The starting design is a nanobody that lays all three of its binding loops against helices and loops of its target, a putative KH-domain RNA-binding protein from Pseudomonadota, possibly ribosomal.

The target, which may be one domain of that protein, reads: MDTSLKQSLKAKAHHLKPVVLMGAKGLTLPVIEETNVALLAHELIKVKINGIEKSERQIIAIELCKQLHAELIQLIGNTAIIYRENVTD

The nanobody reads: QVQLQESGGGLVQPGGSLRLSCAASGFNFRVYFMSWVRQAPEKGLEWVSTIEGISETAYYKDSVKGRFTVSRDNAKNTLYLQMNSLKPEDAAQYYCARVKGINLDSGSFEYDLRGQGTQVTVSS

Predicted structure:
Amino acid sequence: MDTSLKQSLKAKAHHLKPVVLMGAKGLTLPVIEETNVALLAHELIKVKINGIEKSERQIIAIELCKQLHAELIQLIGNTAIIYRENVTD
Amino acid sequence: QVQLQESGGGLVQPGGSLRLSCAASGFNFRVYFMSWVRQAPEKGLEWVSTIEGISETAYYKDSVKGRFTVSRDNAKNTLYLQMNSLKPEDAAQYYCARVKGINLDSGSFEYDLRGQGTQVTVSS
């Protein structure tokens, strides 16, 4: 991802509220499906990762993004900022 | 350093049972979805089962449902496949694989790591 684009997305994300909540069960198929729907609707979203140890939150955020072919823009505390550009056939 | 190593394959009669193991090392095993896939001679790779990381929710190919049970021990970084009521069609090289992605349109899993496999042979 281009550095200029990444900085622009960080700035836009500052005012977003979380639209996906991940709980103590971590990465699950329902969470992946819900995150995909949110990315299709908004392209840039926040995912709150609750009930997960700090050391594992980054791994889980990276894995969520890999599974959805999305970019992890930033992880701040328990909030992951995730981006996926919608592509039209 | 990042490895998956399968074991537990062998020769069994139809109706028999085997338990496969997959030892994982070099990564945080418990956060990843893991799958069992298999390949018979002259066939492509076939999905068998997937298990979620922390929740341990399991999914199965229809033809193995009720006969196979996938499980994991996250404290030991080990994935298991209990195979009961084995049929000749189950004979294959079995691989454990780490999931890197899910194609939600097709329902297929994508993998970024796979072991060397373990052979399951079913013959009378």

Numbering runs sequentially along each chain, without an antibody scheme. CDR1 rests on target helix residues E56, I59, I60 and E63 and reaches across to L27, T28 and I32. CDR2 meets target K25, T28 and L29, while CDR3 touches target N36, Q67 and H69. Every structure and outcome here is a computed prediction, and none comes from an assay. Each variant makes one replacement in the running best, initially this nanobody.

## Position 103

Binder N103, in CDR3, has no lasting contact with the target. Does binding get worse or better with N103G?

Most likely neither, by the prediction, so asparagine stays. Glycine makes no steady contact either, and a new contact between binder F109 and target L29 brings no evident benefit.

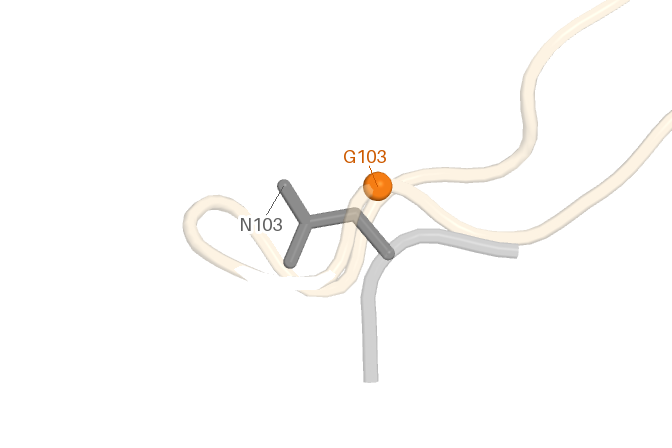
N103G is shown with the old side chain gray and the new orange; target residues, blue in other close-ups, are too distant to draw. Here and below, any dashes link polar atoms that lie close in one sampled model; only those that persist from model to model count as bonds in the text.

## Position 33

Binder F33, in CDR1, nestles against target L27, T28 and I32. After F33Y, how well does the nanobody bind?

It is predicted to bind far less well, and no reliable pose emerges. The added hydroxyl may be hard to accommodate on this largely nonpolar patch.

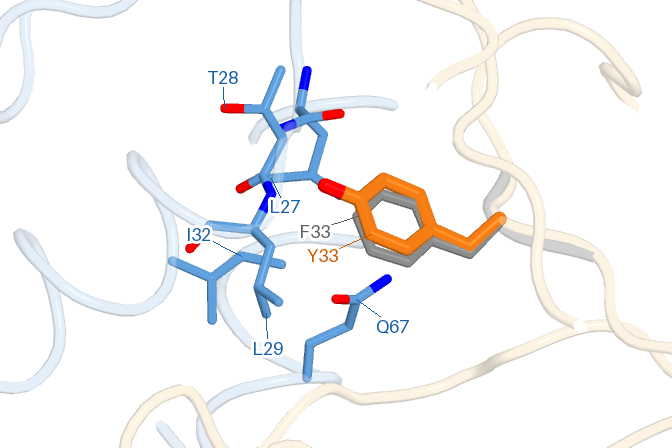
F33Y is laid onto the earlier design's pose beside target L27, T28, L29, I32 and Q67.

## Position 54

Binder I54, in CDR2, leans on target K25. Would you expect I54V to make the nanobody stick better?

No, predicted binding gets worse, and the placement becomes uncertain. Valine is one carbon smaller and perhaps loses useful packing against the lysine.

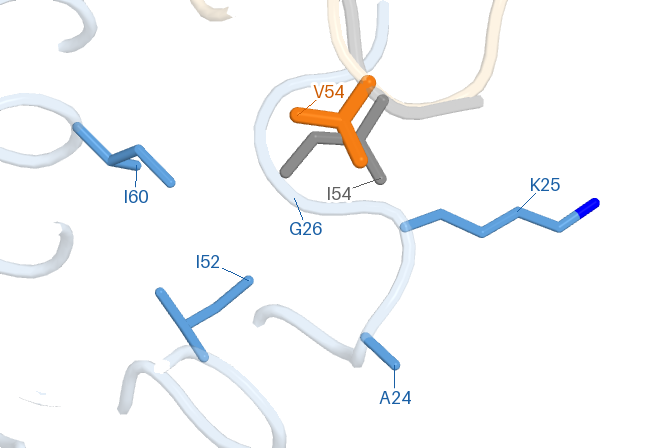
I54V appears with target A24, K25, G26, I52 and I60.

## Histidine at 33

Does F33H, which offers a different ring to target L27, T28 and I32, impair binding?

Yes, predicted binding falls sharply, with no dependable pose. Histidine is smaller and more polar than phenylalanine, probably a poor match for leucine and isoleucine.

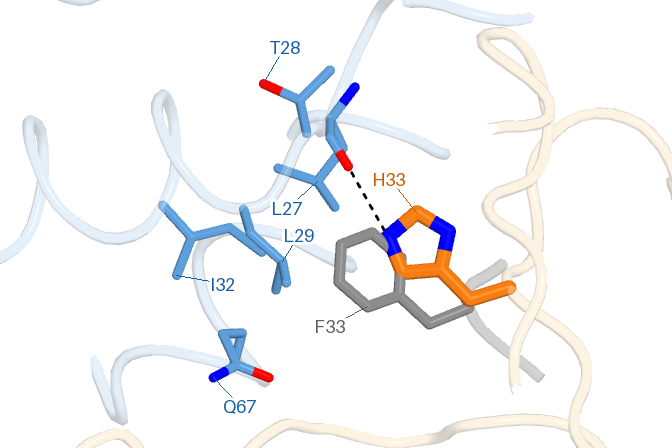
F33H appears with target L27, T28, L29, I32 and Q67.

## Position 32

Binder Y32, in CDR1, lies against target E63. Does Y32F hurt or help?

It helps predicted binding and joins the running best. Phenylalanine lies against the same glutamate, suggesting that the ring is enough, though the contacts do not explain the gain.

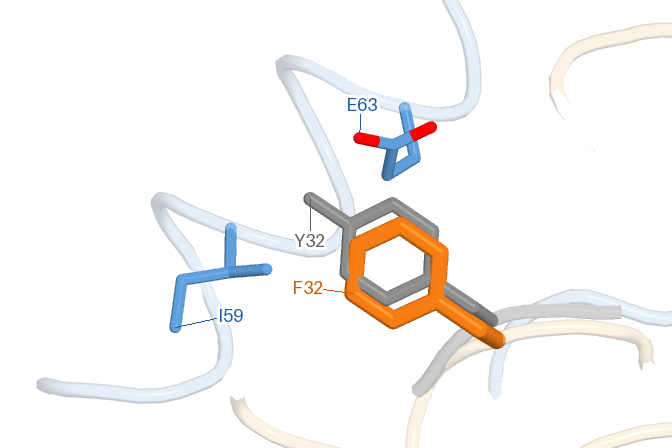
Y32F appears with target I59 and E63.

## Position 30

Binder R30, in CDR1, rests on target E56 and forms a salt bridge with it. Is binding worse or better with R30G?

Much worse, the prediction says, and the pose is unresolved. Glycine removes both charge and packing and may loosen the loop, so any of these could contribute.

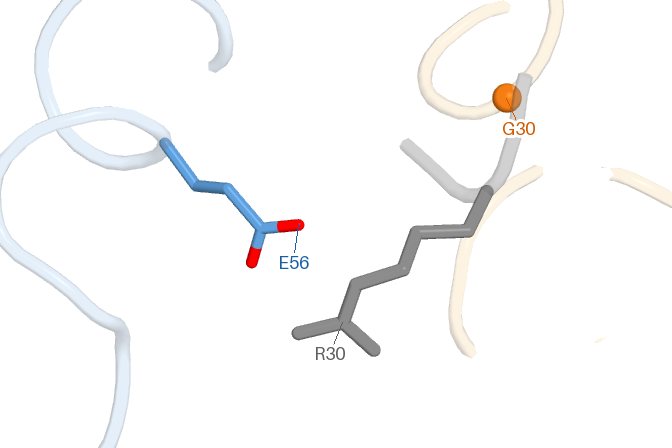
R30G appears with target E56.

## Position 52

Binder E52, in CDR2, touches target T28 and hydrogen-bonds to the backbone of target L29. How well does the nanobody bind after E52I?

Far less well, as modelled, with no trustworthy placement. Isoleucine's side chain cannot accept a hydrogen bond, which is the likely cost.

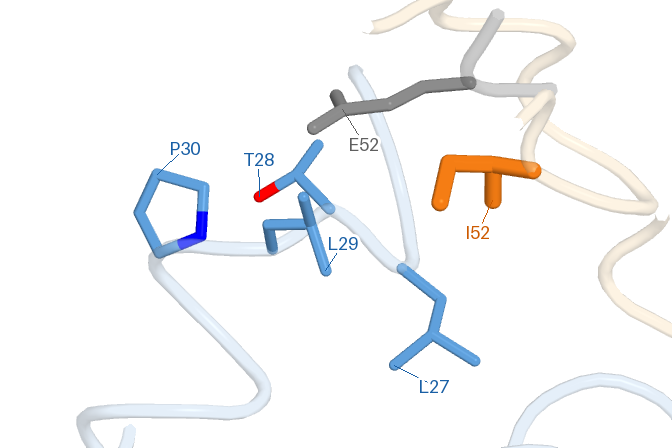
E52I appears with target L27, T28, L29 and P30.

## Valine at 33

Consider binder F33 again, seated on target L27, T28 and I32. In your view, does F33V improve the grip?

No, predicted binding weakens. Valine only grazes target L27 and L29, although binder F109 gains contact with that L29. Nonpolar character alone seems insufficient without the ring's reach.

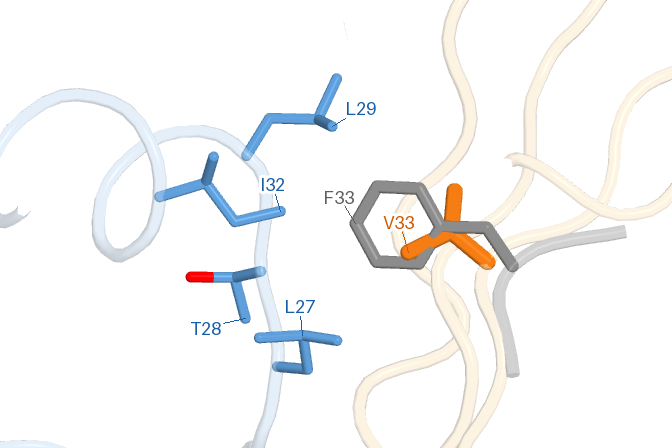
F33V appears with target L27, T28, L29 and I32.

## Position 55

Binder S55, in CDR2, sits against target K25. Does S55Q impair binding?

Yes, the computed loss is large, and no convincing pose remains. Glutamine may be too long for a place where the two chains approach closely.

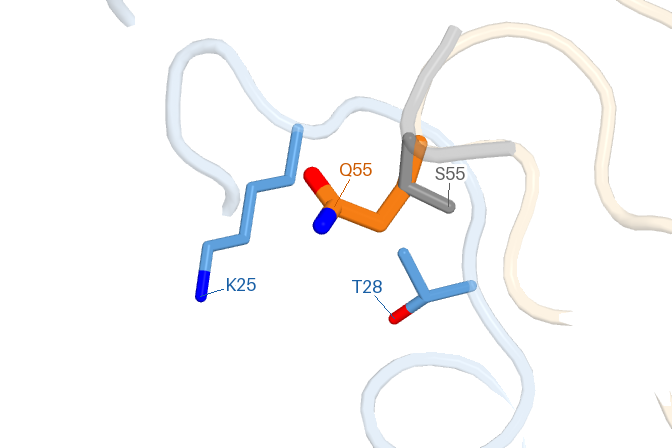
S55Q appears with target K25 and T28.

## Threonine at 33

F33T removes the ring that covers target L27, T28 and I32. Would you say it hurts or helps?

It hurts predicted binding badly and leaves the placement in doubt. Threonine plausibly combines valine's short reach with unwelcome polarity.

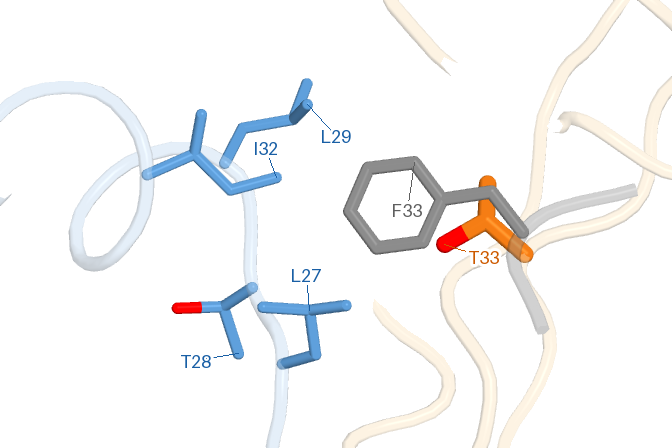
F33T appears with target L27, T28, L29 and I32.

## Phenylalanine at 54

I54F enlarges the binder side chain that leans on target K25. Can you tell whether binding gets worse or better?

It is predicted to get worse. The ring keeps target K25 and reaches target I52 and I60, but binder R30 loses its packing against target E56. The extra bulk may disturb a more valuable contact.

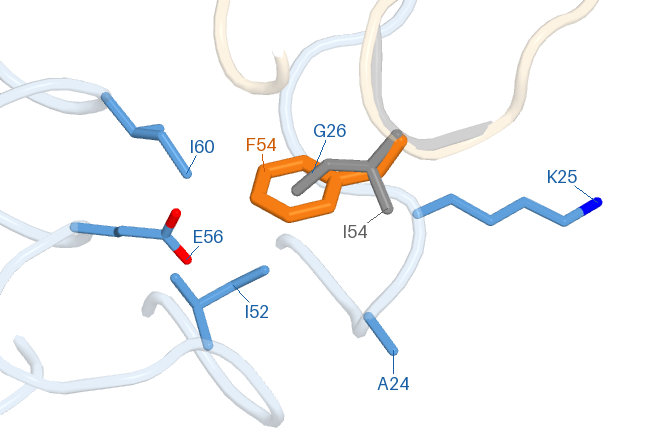
I54F appears with target A24, K25, G26, I52, E56 and I60.

## Position 104

Binder L104, in CDR3, rests on target N36. After L104I, how does binding fare?

It is expected to be weaker. Isoleucine still rests on target N36, so the contacts offer no explanation; branching nearer the backbone might suit the loop less well.

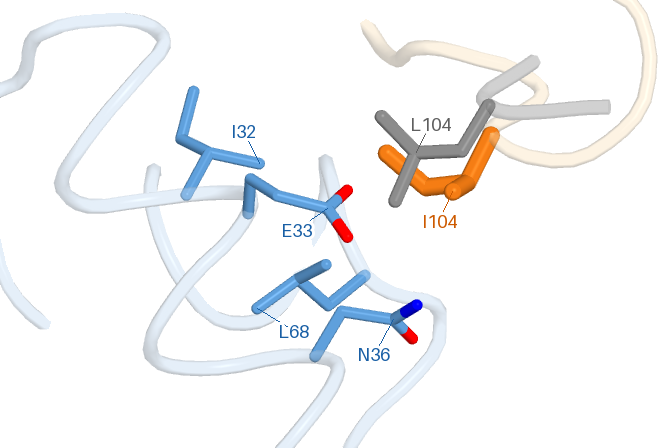
L104I appears with target I32, E33, N36 and L68.

## Position 58

Binder A58, in CDR2, makes no consistent target contact. Does A58T make the nanobody stick better?

No, predicted binding stays roughly where it was, and alanine is kept. Threonine also fails to engage the target, which probably explains the indifference.

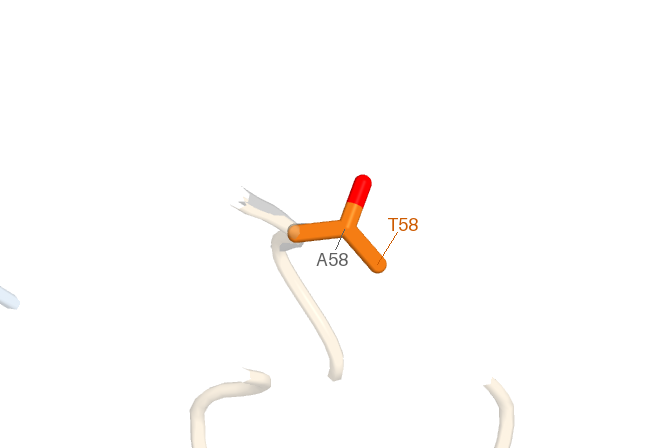
A58T appears with no target residue near enough to draw.

## Position 101

Binder G101, in CDR3, just brushes target Q67. Does G101T impair binding?

Yes, modelled binding suffers. Threonine only skims target K66, Q67 and H69. Binder K100 and I102 gain backbone hydrogen bonds to target Q67, and I102 also presses against it, so the contacts leave the loss unexplained.

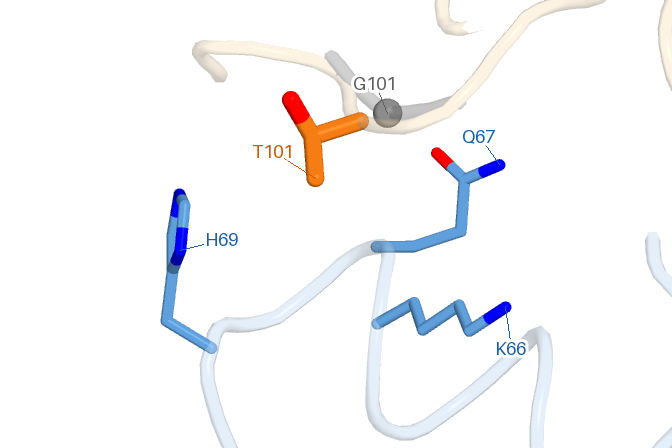
G101T appears with target K66, Q67 and H69.

## Phenylalanine at 101

Take the same glycine, scarcely in contact with target Q67. Does G101F hurt or help?

It helps, by the prediction, and is carried forward alongside Y32F. The ring settles against target Q67 and H69. Binder K100 and I102 gain backbone hydrogen bonds to that Q67, binder I102 reaches target L29, and binder F33 loses target I32. Since the threonine variant gains those hydrogen bonds too, the new packing is the likelier source of the benefit.

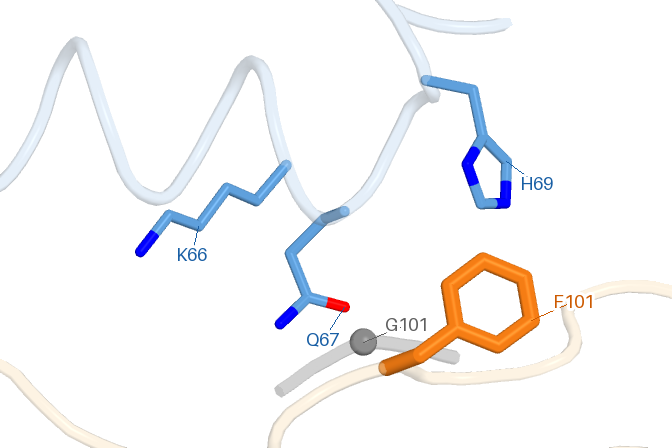
G101F appears with target K66, Q67 and H69.

## Methionine at 52

Binder E52 still touches target T28 and bonds to the backbone of target L29. Does E52M make binding worse or better?

Far worse in the computation, with no settled pose. Flexible methionine fares as poorly as branched isoleucine, which points to the missing carboxylate more than to shape.

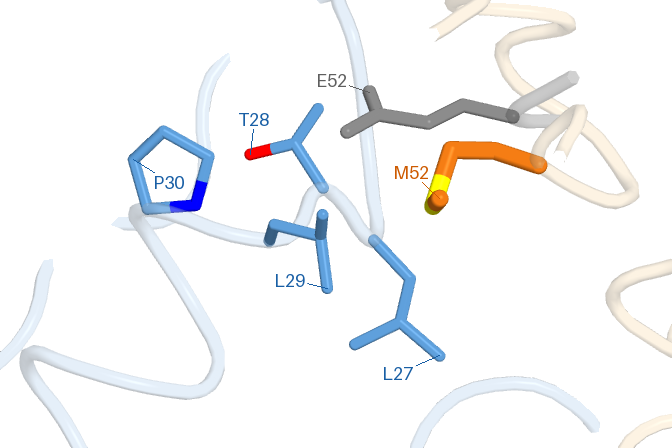
E52M appears with target L27, T28, L29 and P30.

## Position 55 revisited

Binder S55 still sits against target K25, but the running best now carries F101. How well does it bind after S55Q?

Again, predicted binding is far weaker. This time glutamine contacts target K25 and T28, and binder F33 regains target I32. These additions do not explain the loss, though strain in the loop is possible.

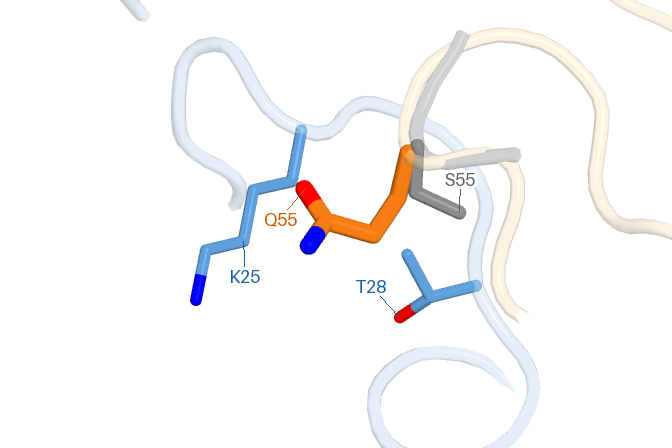
S55Q appears with target K25 and T28.

## Position 59

Binder Y59, in CDR2, now makes only glancing contact with target L29. Do you think Y59L tightens binding?

No, predicted binding is about the same, so tyrosine remains. Leucine's contact is equally faint, suggesting that this position contributes little.

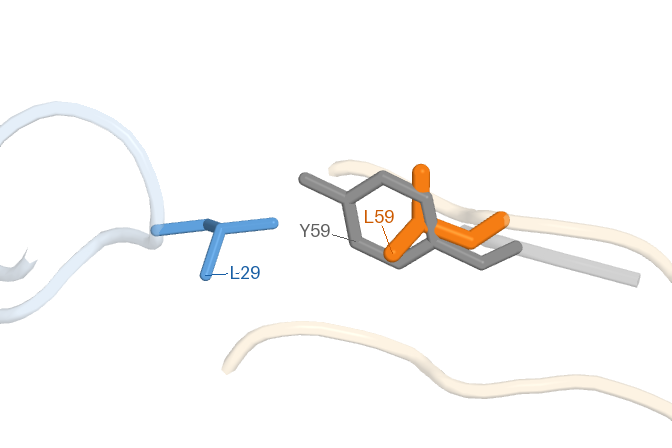
Y59L appears with target L29.

## Position 100

Binder K100, in CDR3, makes a backbone hydrogen bond to target Q67. Does K100H impair binding?

No, it improves predicted binding and enters the running best. Histidine keeps that bond and packs against target K66, adding hydrogen bonds to it from both backbone and side chain. Removing a positive charge near the target's lysine may also help.

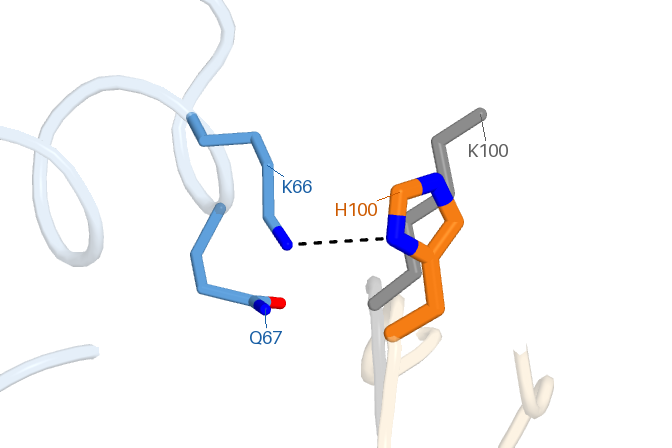
K100H appears with target K66 and Q67.

## The resulting design

The overall best is Y32F+G101F+K100H. It is predicted to bind far better than the starting design, and its interface is modelled with confidence.

Its sequence is: QVQLQESGGGLVQPGGSLRLSCAASGFNFRVFFMSWVRQAPEKGLEWVSTIEGISETAYYKDSVKGRFTVSRDNAKNTLYLQMNSLKPEDAAQYYCARVHFINLDSGSFEYDLRGQGTQVTVSS

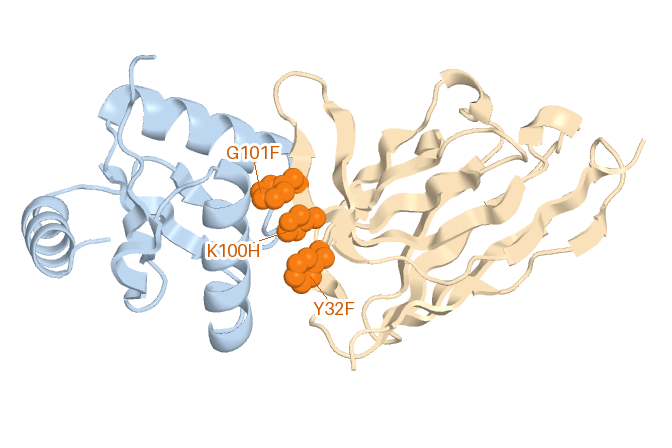
The final complex shows the target pale blue and the binder pale orange, with the side chains of Y32F+G101F+K100H as orange spheres.

So what does this target want from a binder? In CDR1, the predictions favor arginine at 30 to pair with target E56, phenylalanine at 32 against target E63, and phenylalanine at 33 over target L27, T28 and L29. Binder N28 and V31 cover target I59, with V31 also on target I60, but neither is varied here.

In CDR2, they favor glutamate at 52 to bond with the backbone of target L29, and isoleucine at 54 and a small serine at 55 beside target K25. In CDR3, they favor histidine at 100 for target K66, an aromatic ring at 101 for target Q67 and H69, and leucine at 104 for target I32 and N36. Binder I102 bridges target L29 and Q67.

The replacements tried at binder positions 58, 59 and 103 make little predicted difference. The predictions argue against a smaller or more polar residue at 33, glycine at 30, a nonpolar residue at 52, resizing 54, glutamine at 55, and branching next to the backbone at 101 or 104, even where such a replacement adds contacts.